Student: Which surface of the target does this minibinder cover?

Tutor: It lies across a patch of loops on a blue (type 1) copper domain-containing protein from a Flavobacteriales bacterium. The patch mixes hydrophobic side chains with polar and acidic ones.

Student: Here is the target sequence: MITTAGKRIALPLLLACACLSACSTPEAKDTGAATPEVAKTGHVPTSVAISIAQMKFNPDTVTIQQGDTLIFTNNDVVDHDATALPDSAWTSGPLKPGDSWKVVPGASTEYFCSIHVVMRGDIVVE

And here is the starting binder, 64 residues long: GRYNFTRDQRRFIRKMMREFREYLRENGIRVRSRRYDRRDFRRFFREEYGFIPRDIRKLYDYVN

Predicted structure:
Amino acid sequence: MITTAGKRIALPLLLACACLSACSTPEAKDTGAATPEVAKTGHVPTSVAISIAQMKFNPDTVTIQQGDTLIFTNNDVVDHDATALPDSAWTSGPLKPGDSWKVVPGASTEYFCSIHVVMRGDIVVE
Amino acid sequence: GRYNFTRDQRRFIRKMMREFREYLRENGIRVRSRRYDRRDFRRFFREEYGFIPRDIRKLYDYVN
Repeated sequence: MITTAGKRIALPLLLACACLSACSTPEAKDTGAATPEVAKTGHVPTSVAISIAQMKFNPDTVTIQQGDTLIFTNNDVVDHDATALPDSAWTSGPLKPGDSWKVVPGASTEYFCSIHVVMRGDIVVE
Repeated sequence: GRYNFTRDQRRFIRKMMREFREYLRENGIRVRSRRYDRRDFRRFFREEYGFIPRDIRKLYDYVN
């Protein structure tokens, strides 16, 4: 109890530091995806997929919660994009067949493919 | 191959090509060679699908 100023405390700290400096897991960045903190919020952000195929967004209308991620995947045979209307608040830029792109929309919006303007979609953020 | 399309993508290409051949037939356009006329191809895909020149070029090369 009184030897606390002594070497014992310093030794544990040194050993702990050495373990940490071994590039151990502290960056449990492994879990450092900060997943635990997301789990603490009550709403766990989710990902919602939109497949671009056959000159359409599939589905072309989605409803998500604030903070959710949309994942656009171009499964079509030509390049596409997803571009928010009216101000292009976000755009994927060109997506080649097989490319994916993620966005967290801040508000409900319409969007379209700026390459093929007949292709439109709607996002409702609640 | 030249393009690594999935089965569903190839099915979609076949659908579009059936429509293109019907377009040619309806307009009295005969295919006299192994390759389609590039101007007919460009016109159809631009007008019916809104494809841009690069889309049309890639598709043309795939089917011919």

What is our evidence, and how do the two meet?

Tutor: Each effect rests on how a structure prediction model rates the interface, so structures and outcomes are computed, not measured.

The binder's F5, Q9 and I13 gather around target V77, and Q9 also hydrogen-bonds to the backbone of target N75 and D76. Binder F12 rests on target Q54, binder F51 on target M55 and V78, and binder I52 on target I115. From helix 3, R54 forms a salt bridge with target D79, while D55 touches target V78 and hydrogen-bonds to target H116.

Student: What do R32G, S33I and F51M do in round 1?

Tutor: Predicted affinity increases, and this becomes the parent sequence. All three sit in binder loops, with 32 and 33 making no stable target contact before or after. M51 keeps the contact with target M55 but gives up V78, and binder Y3 gains one with target P97. No single substitution can take the credit.

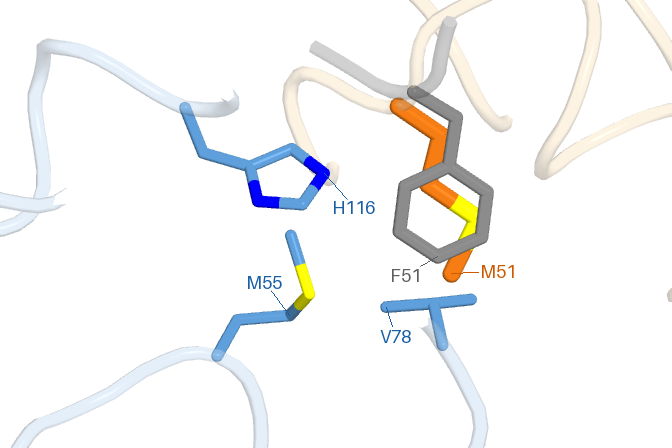
F51M is shown near target M55, V78 and H116, with the old side chain gray, the new one orange and target residues blue. Throughout, dashed lines are the polar contacts of just the one model drawn; only those that persist from model to model count as bonds in the text.

Student: How does I13T fare in round 2?

Tutor: It is strongly disfavored by the calculation. The isoleucine in helix 1 lies against target V77, and with threonine the binder cannot be placed reliably. A smaller, polar side chain probably makes a poor partner for valine.

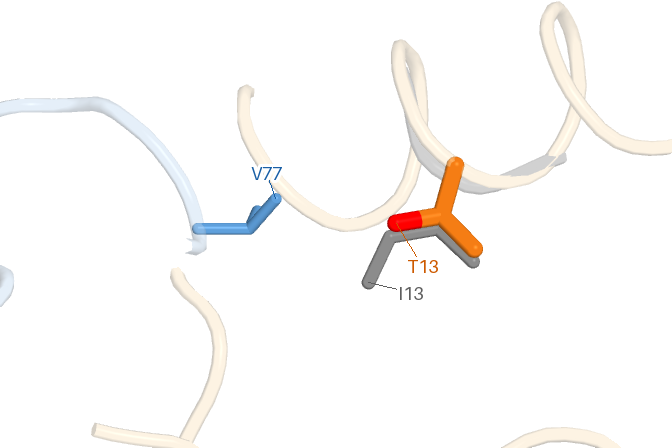
I13T is overlaid on the parent's pose beside target V77.

Student: Round 3 combines Y3I, F12N and I52Y. What happens?

Tutor: Predicted affinity decreases sharply. In the parent, Y3 meets target P97, F12 meets target Q54 and V77, and I52 meets target I115. The variant has no dependable docked arrangement, so the damage cannot be traced to one site.

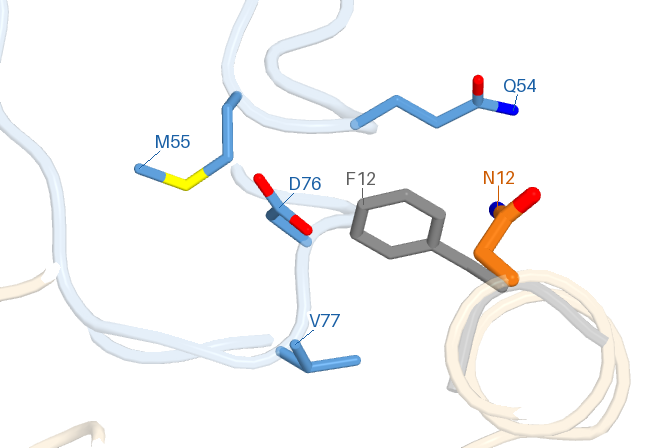
F12N is laid onto the parent's pose near target Q54, M55 and V77.

Student: And M51F, I52T and D55E in round 4?

Tutor: Together they are predicted to diminish binding. F51 regains target V78 and E55 keeps the hydrogen bond to target H116, but T52 only grazes target I115, and binder Y3 leaves target P97. The thinner hydrophobic contact at 52 may contribute, though it is not isolated here.

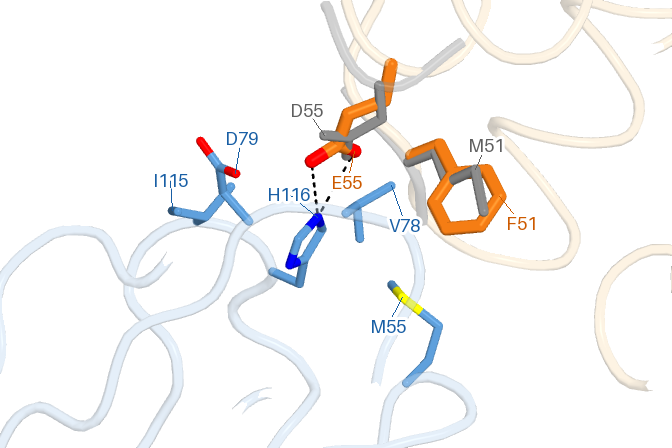
D55E and M51F appear with target M55, V78, I115 and H116.

Student: What about M51R alone in round 5?

Tutor: The calculation heavily disfavors it. The binder's loop methionine lies against target M55, whereas arginine leaves the placement uncertain. Both phenylalanine and methionine reach that target residue, which suggests the spot suits a nonpolar side chain better than a charge.

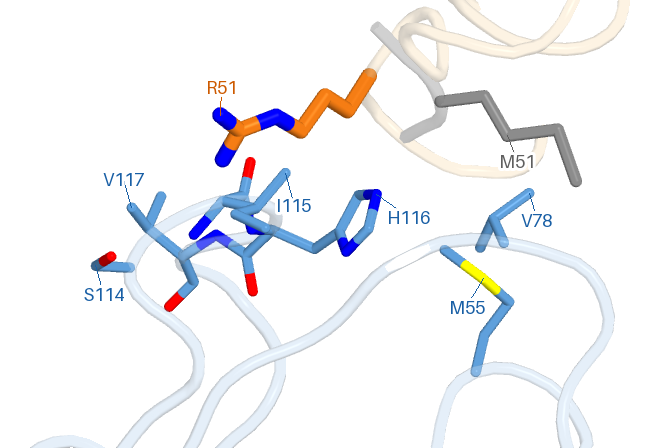
M51R is superimposed on the parent's pose near target M55, V78 and H116.

Student: Round 6 takes D55E by itself. What is the outcome?

Tutor: There is a large decrease in predicted affinity. Glutamate still touches target V78 and hydrogen-bonds to H116, now also leaning on that histidine, while binder Y3 loses target P97. The extra methylene may shift the binder, but the contacts hardly explain so large an effect.

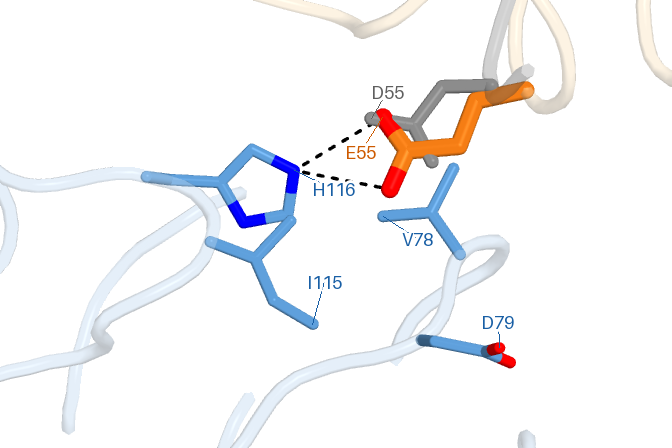
D55E is shown among target V78, D79, I115 and H116.

Student: What comes of F5H, I13M and M16S in round 7?

Tutor: They are predicted to diminish binding greatly. Binder F5 and I13 press on target V77, and M16 skims it. With all three changed, no trustworthy complex emerges, plausibly because the valine's nonpolar surroundings are disrupted.

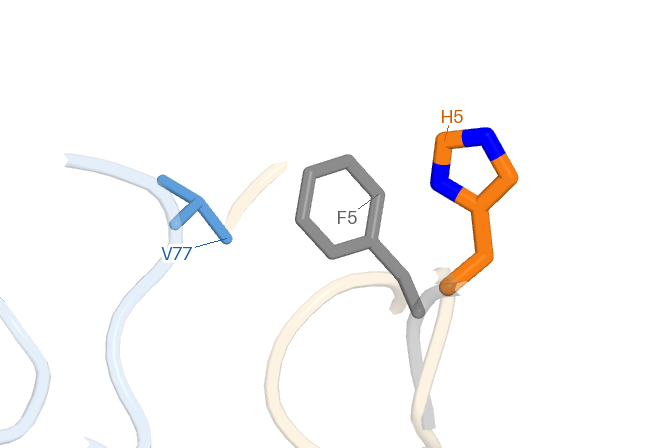
F5H is overlaid on the parent's pose next to target V77.

Student: And F5Y in round 8?

Tutor: Predicted affinity decreases. The loop's aromatic ring stays against target V77, and the new hydroxyl hydrogen-bonds to that residue's backbone. An added bond need not be a net gain, since stripping water from the hydroxyl may cost more than the bond returns.

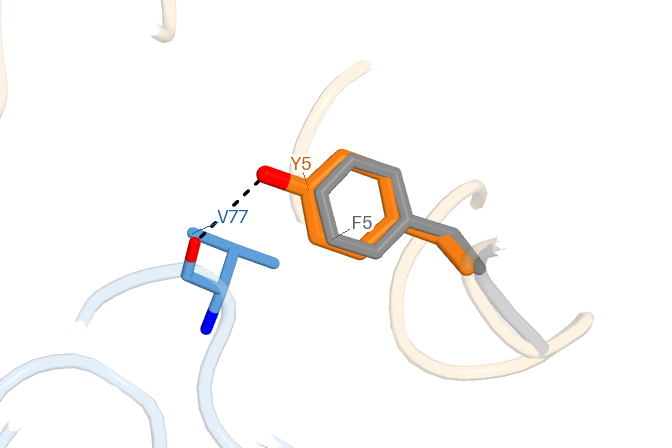
F5Y is shown at target V77, with the old binder laid onto the new pose.

Student: Round 9 is I13L. How do the two isomers compare?

Tutor: Leucine is strongly disfavored by the calculation. It loses isoleucine's steady contact with target V77, although binder M51 picks up target V78. Together with the threonine result, this suggests that position 13 needs a particular shape as well as hydrophobicity.

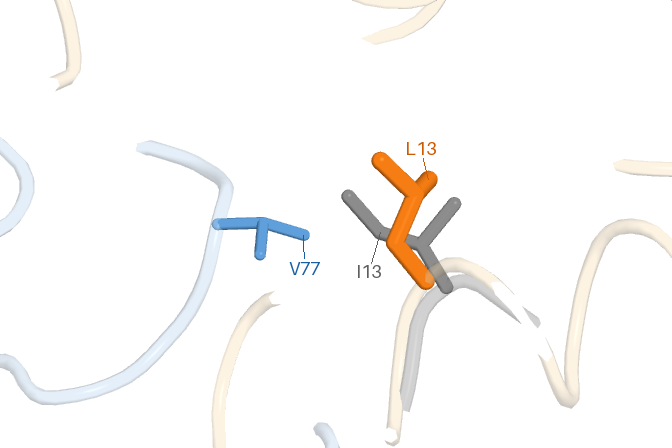
I13L appears beside target V77.

Student: What does Q9Y do in round 10?

Tutor: Predicted affinity decreases steeply. The glutamine in helix 1 hydrogen-bonds to the backbone of target N75 and D76, and the tyrosine variant finds no reliable fit. A bulky ring presumably cannot reproduce the amide's bonding geometry.

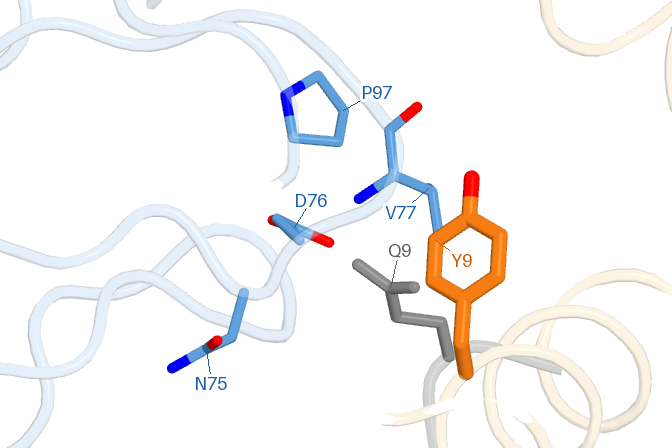
Q9Y is laid onto the parent's pose near target N75, D76 and V77.

Student: And G50F in round 11?

Tutor: It is predicted to diminish binding substantially. The loop glycine just brushes target H116, whereas phenylalanine reaches target V118, and binder M51 gains target V78. These added contacts don't explain the loss. Perhaps the loop needs backbone angles that glycine adopts more easily.

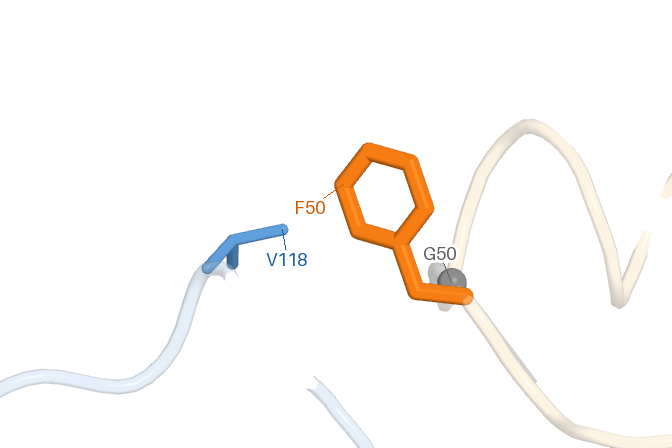
G50F is shown with target V118.

Student: Round 12 brings Q9K, M51V and I52W. What follows?

Tutor: The calculation disfavors the set by a wide margin. It replaces the binder's backbone-bonding glutamine along with its partners for target M55 and I115, and the docking becomes uncertain. Losing the amide could matter, as round 10 suggests, but so could either loop change.

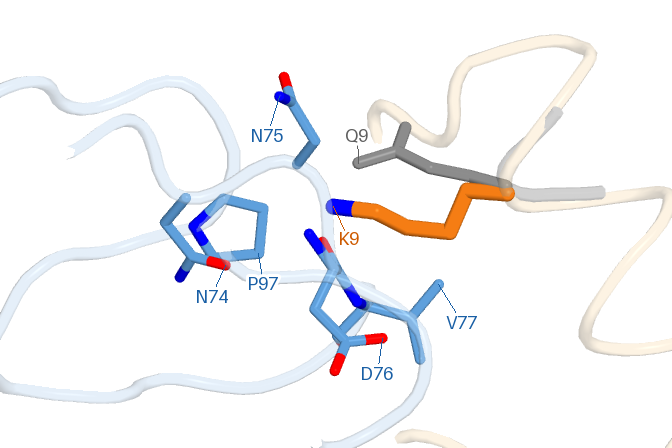
Q9K is superimposed on the parent's pose by target N75, D76 and V77.

Student: How about M16W, M51E and R54E in round 13?

Tutor: Predicted affinity decreases markedly. In the parent, M51 rests on target M55, while M16 and R54 only graze target V77 and D79, respectively. The variant has no convincing placement. A charge beside the target's methionine, repulsion from its aspartate or tryptophan's bulk could each contribute.

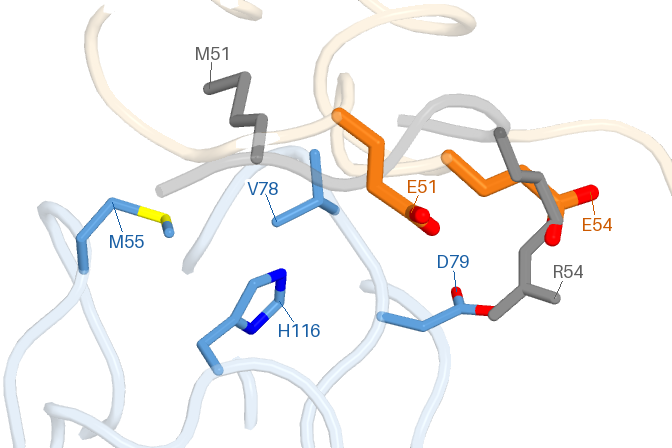
M51E and R54E are overlaid on the parent's pose near target M55, V78 and D79.

Student: What do Y3F, F12P and K58R give in round 14?

Tutor: They are strongly disfavored by the calculation. Beforehand, Y3 touches target P97, F12 covers target Q54 and V77, and K58 skims target D79. Afterward, the complex is too uncertain to read. Proline removes an aromatic ring and may distort helix 1, making it a reasonable but unproven suspect.

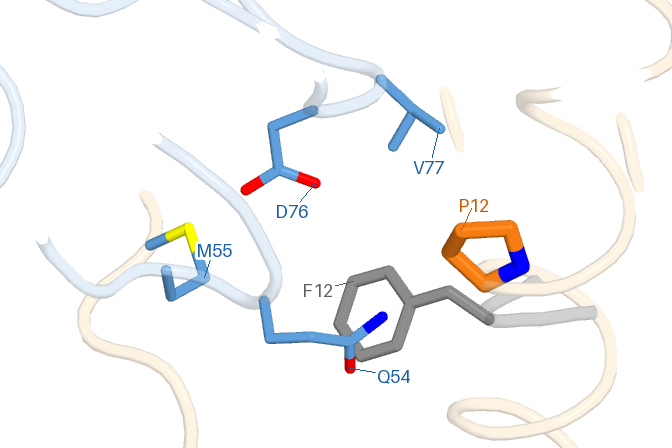
F12P appears with target Q54, M55, D76 and V77.

Student: And F5Y, F12N and I13A in round 15?

Tutor: This combination is predicted to diminish binding severely. All three original residues contact target V77, and their replacements yield no reliable arrangement. Smaller or more polar side chains probably cover the valine less well.

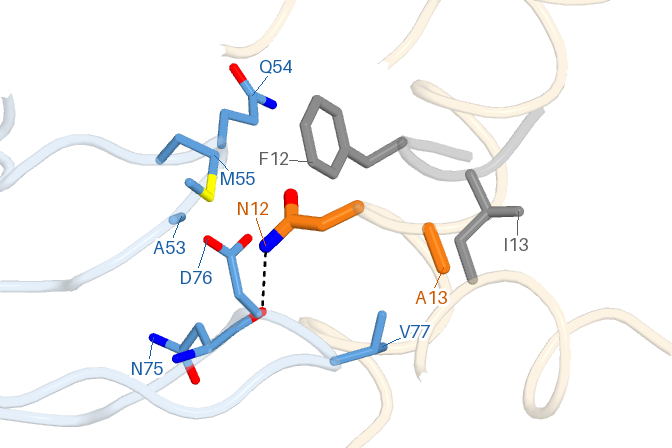
F12N and I13A are shown near target Q54, M55 and V77.

Student: Round 16 has Y3K, I52E and D55E. How does it fare?

Tutor: Predicted affinity decreases. K3 loses target P97, E52 scarcely reaches target I115, and E55 retains target V78 and H116. As in round 4, the loss is milder than with D55E alone, so the effects don't seem to add up simply.

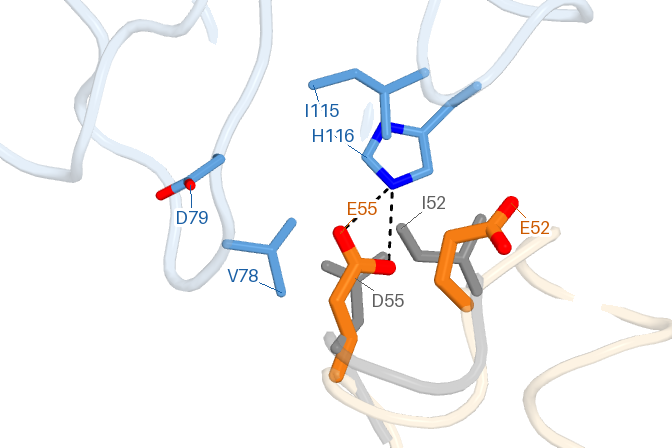
D55E and I52E appear with target V78, D79, I115 and H116.

Student: What does L59I do in round 17?

Tutor: It is predicted to boost binding greatly, and it joins the parent sequence. The leucine in helix 3 has no stable target contact, but isoleucine reaches target V77. Binder K58 also gains a hydrogen bond to that valine's backbone, while binder Y3 lets go of target P97. Branching closer to the backbone may help the helix settle against the target loop.

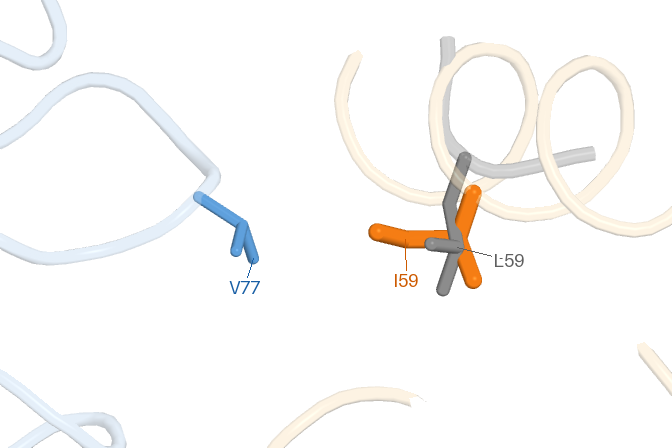
L59I is shown beside target V77.

Student: And D55N in round 18?

Tutor: Against the new parent, predicted affinity decreases sharply. Aspartate touches target V78 and hydrogen-bonds to H116, while asparagine gives no dependable complex. The two are nearly the same size, so the carboxylate's charge or its pair of acceptor oxygens probably matters.

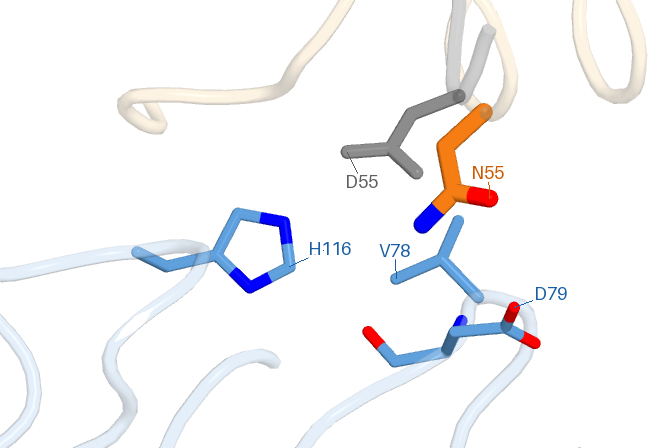
D55N is laid onto the parent's pose near target V78, D79 and H116.

Student: What happens with F5Y, E26R and D55S in round 19?

Tutor: The calculation strongly disfavors them. E26 in helix 1 has no steady target partner, but F5 meets target V77 and D55 bonds to target H116. The variant cannot be docked with confidence. Earlier rounds cast suspicion on positions 5 and 55, though their effects are not separated here.

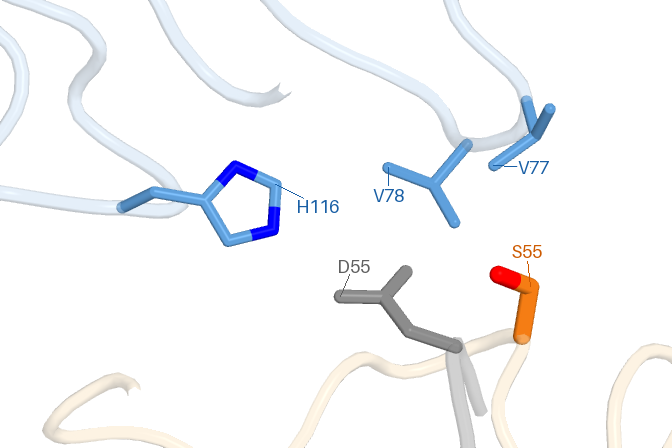
D55S is overlaid on the parent's pose by target V77, V78 and H116.

Student: Which design is best overall?

Tutor: The one carrying R32G, S33I, F51M and L59I. Its predicted affinity is far above that of the starting binder, and its interface is modelled with confidence.

Its sequence is: GRYNFTRDQRRFIRKMMREFREYLRENGIRVGIRRYDRRDFRRFFREEYGMIPRDIRKIYDYVN

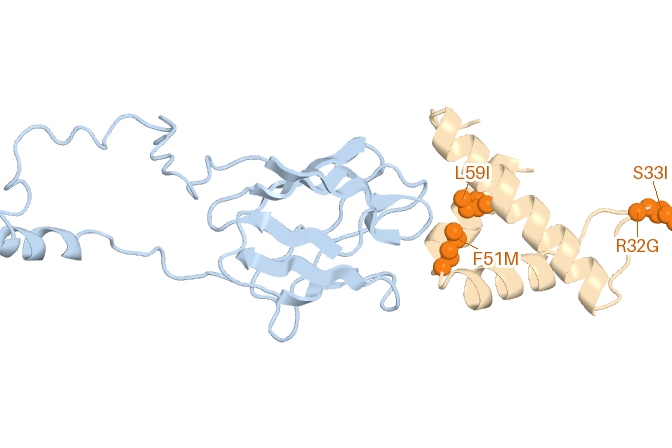
The whole final complex shows the target in pale blue and the binder in pale orange, with side chains that differ from the start as orange spheres.

Student: So what does this target want from a binder?

Tutor: The predictions favor a closely fitted hydrophobic cluster around target V77, made of phenylalanines at binder positions 5 and 12 and isoleucines at 13 and 59. Shape counts, because leucine does far worse at either isoleucine position.

Around that cluster, they favor glutamine at binder position 9 for the backbone of target N75 and D76, and aspartate at 55 for target H116. Binder K58 adds a bond to the backbone of target V77. Nonpolar residues at binder positions 51 and 52, here methionine and isoleucine, suit target M55 and I115, although positions 12, 52 and 58 are never varied alone. The contact between binder Y3 and target P97 appears dispensable.

In the binder, the predictions argue against added polarity in the hydrophobic cluster, charge at 51, a bulky ring at 9 or 50, and lengthening or neutralizing D55.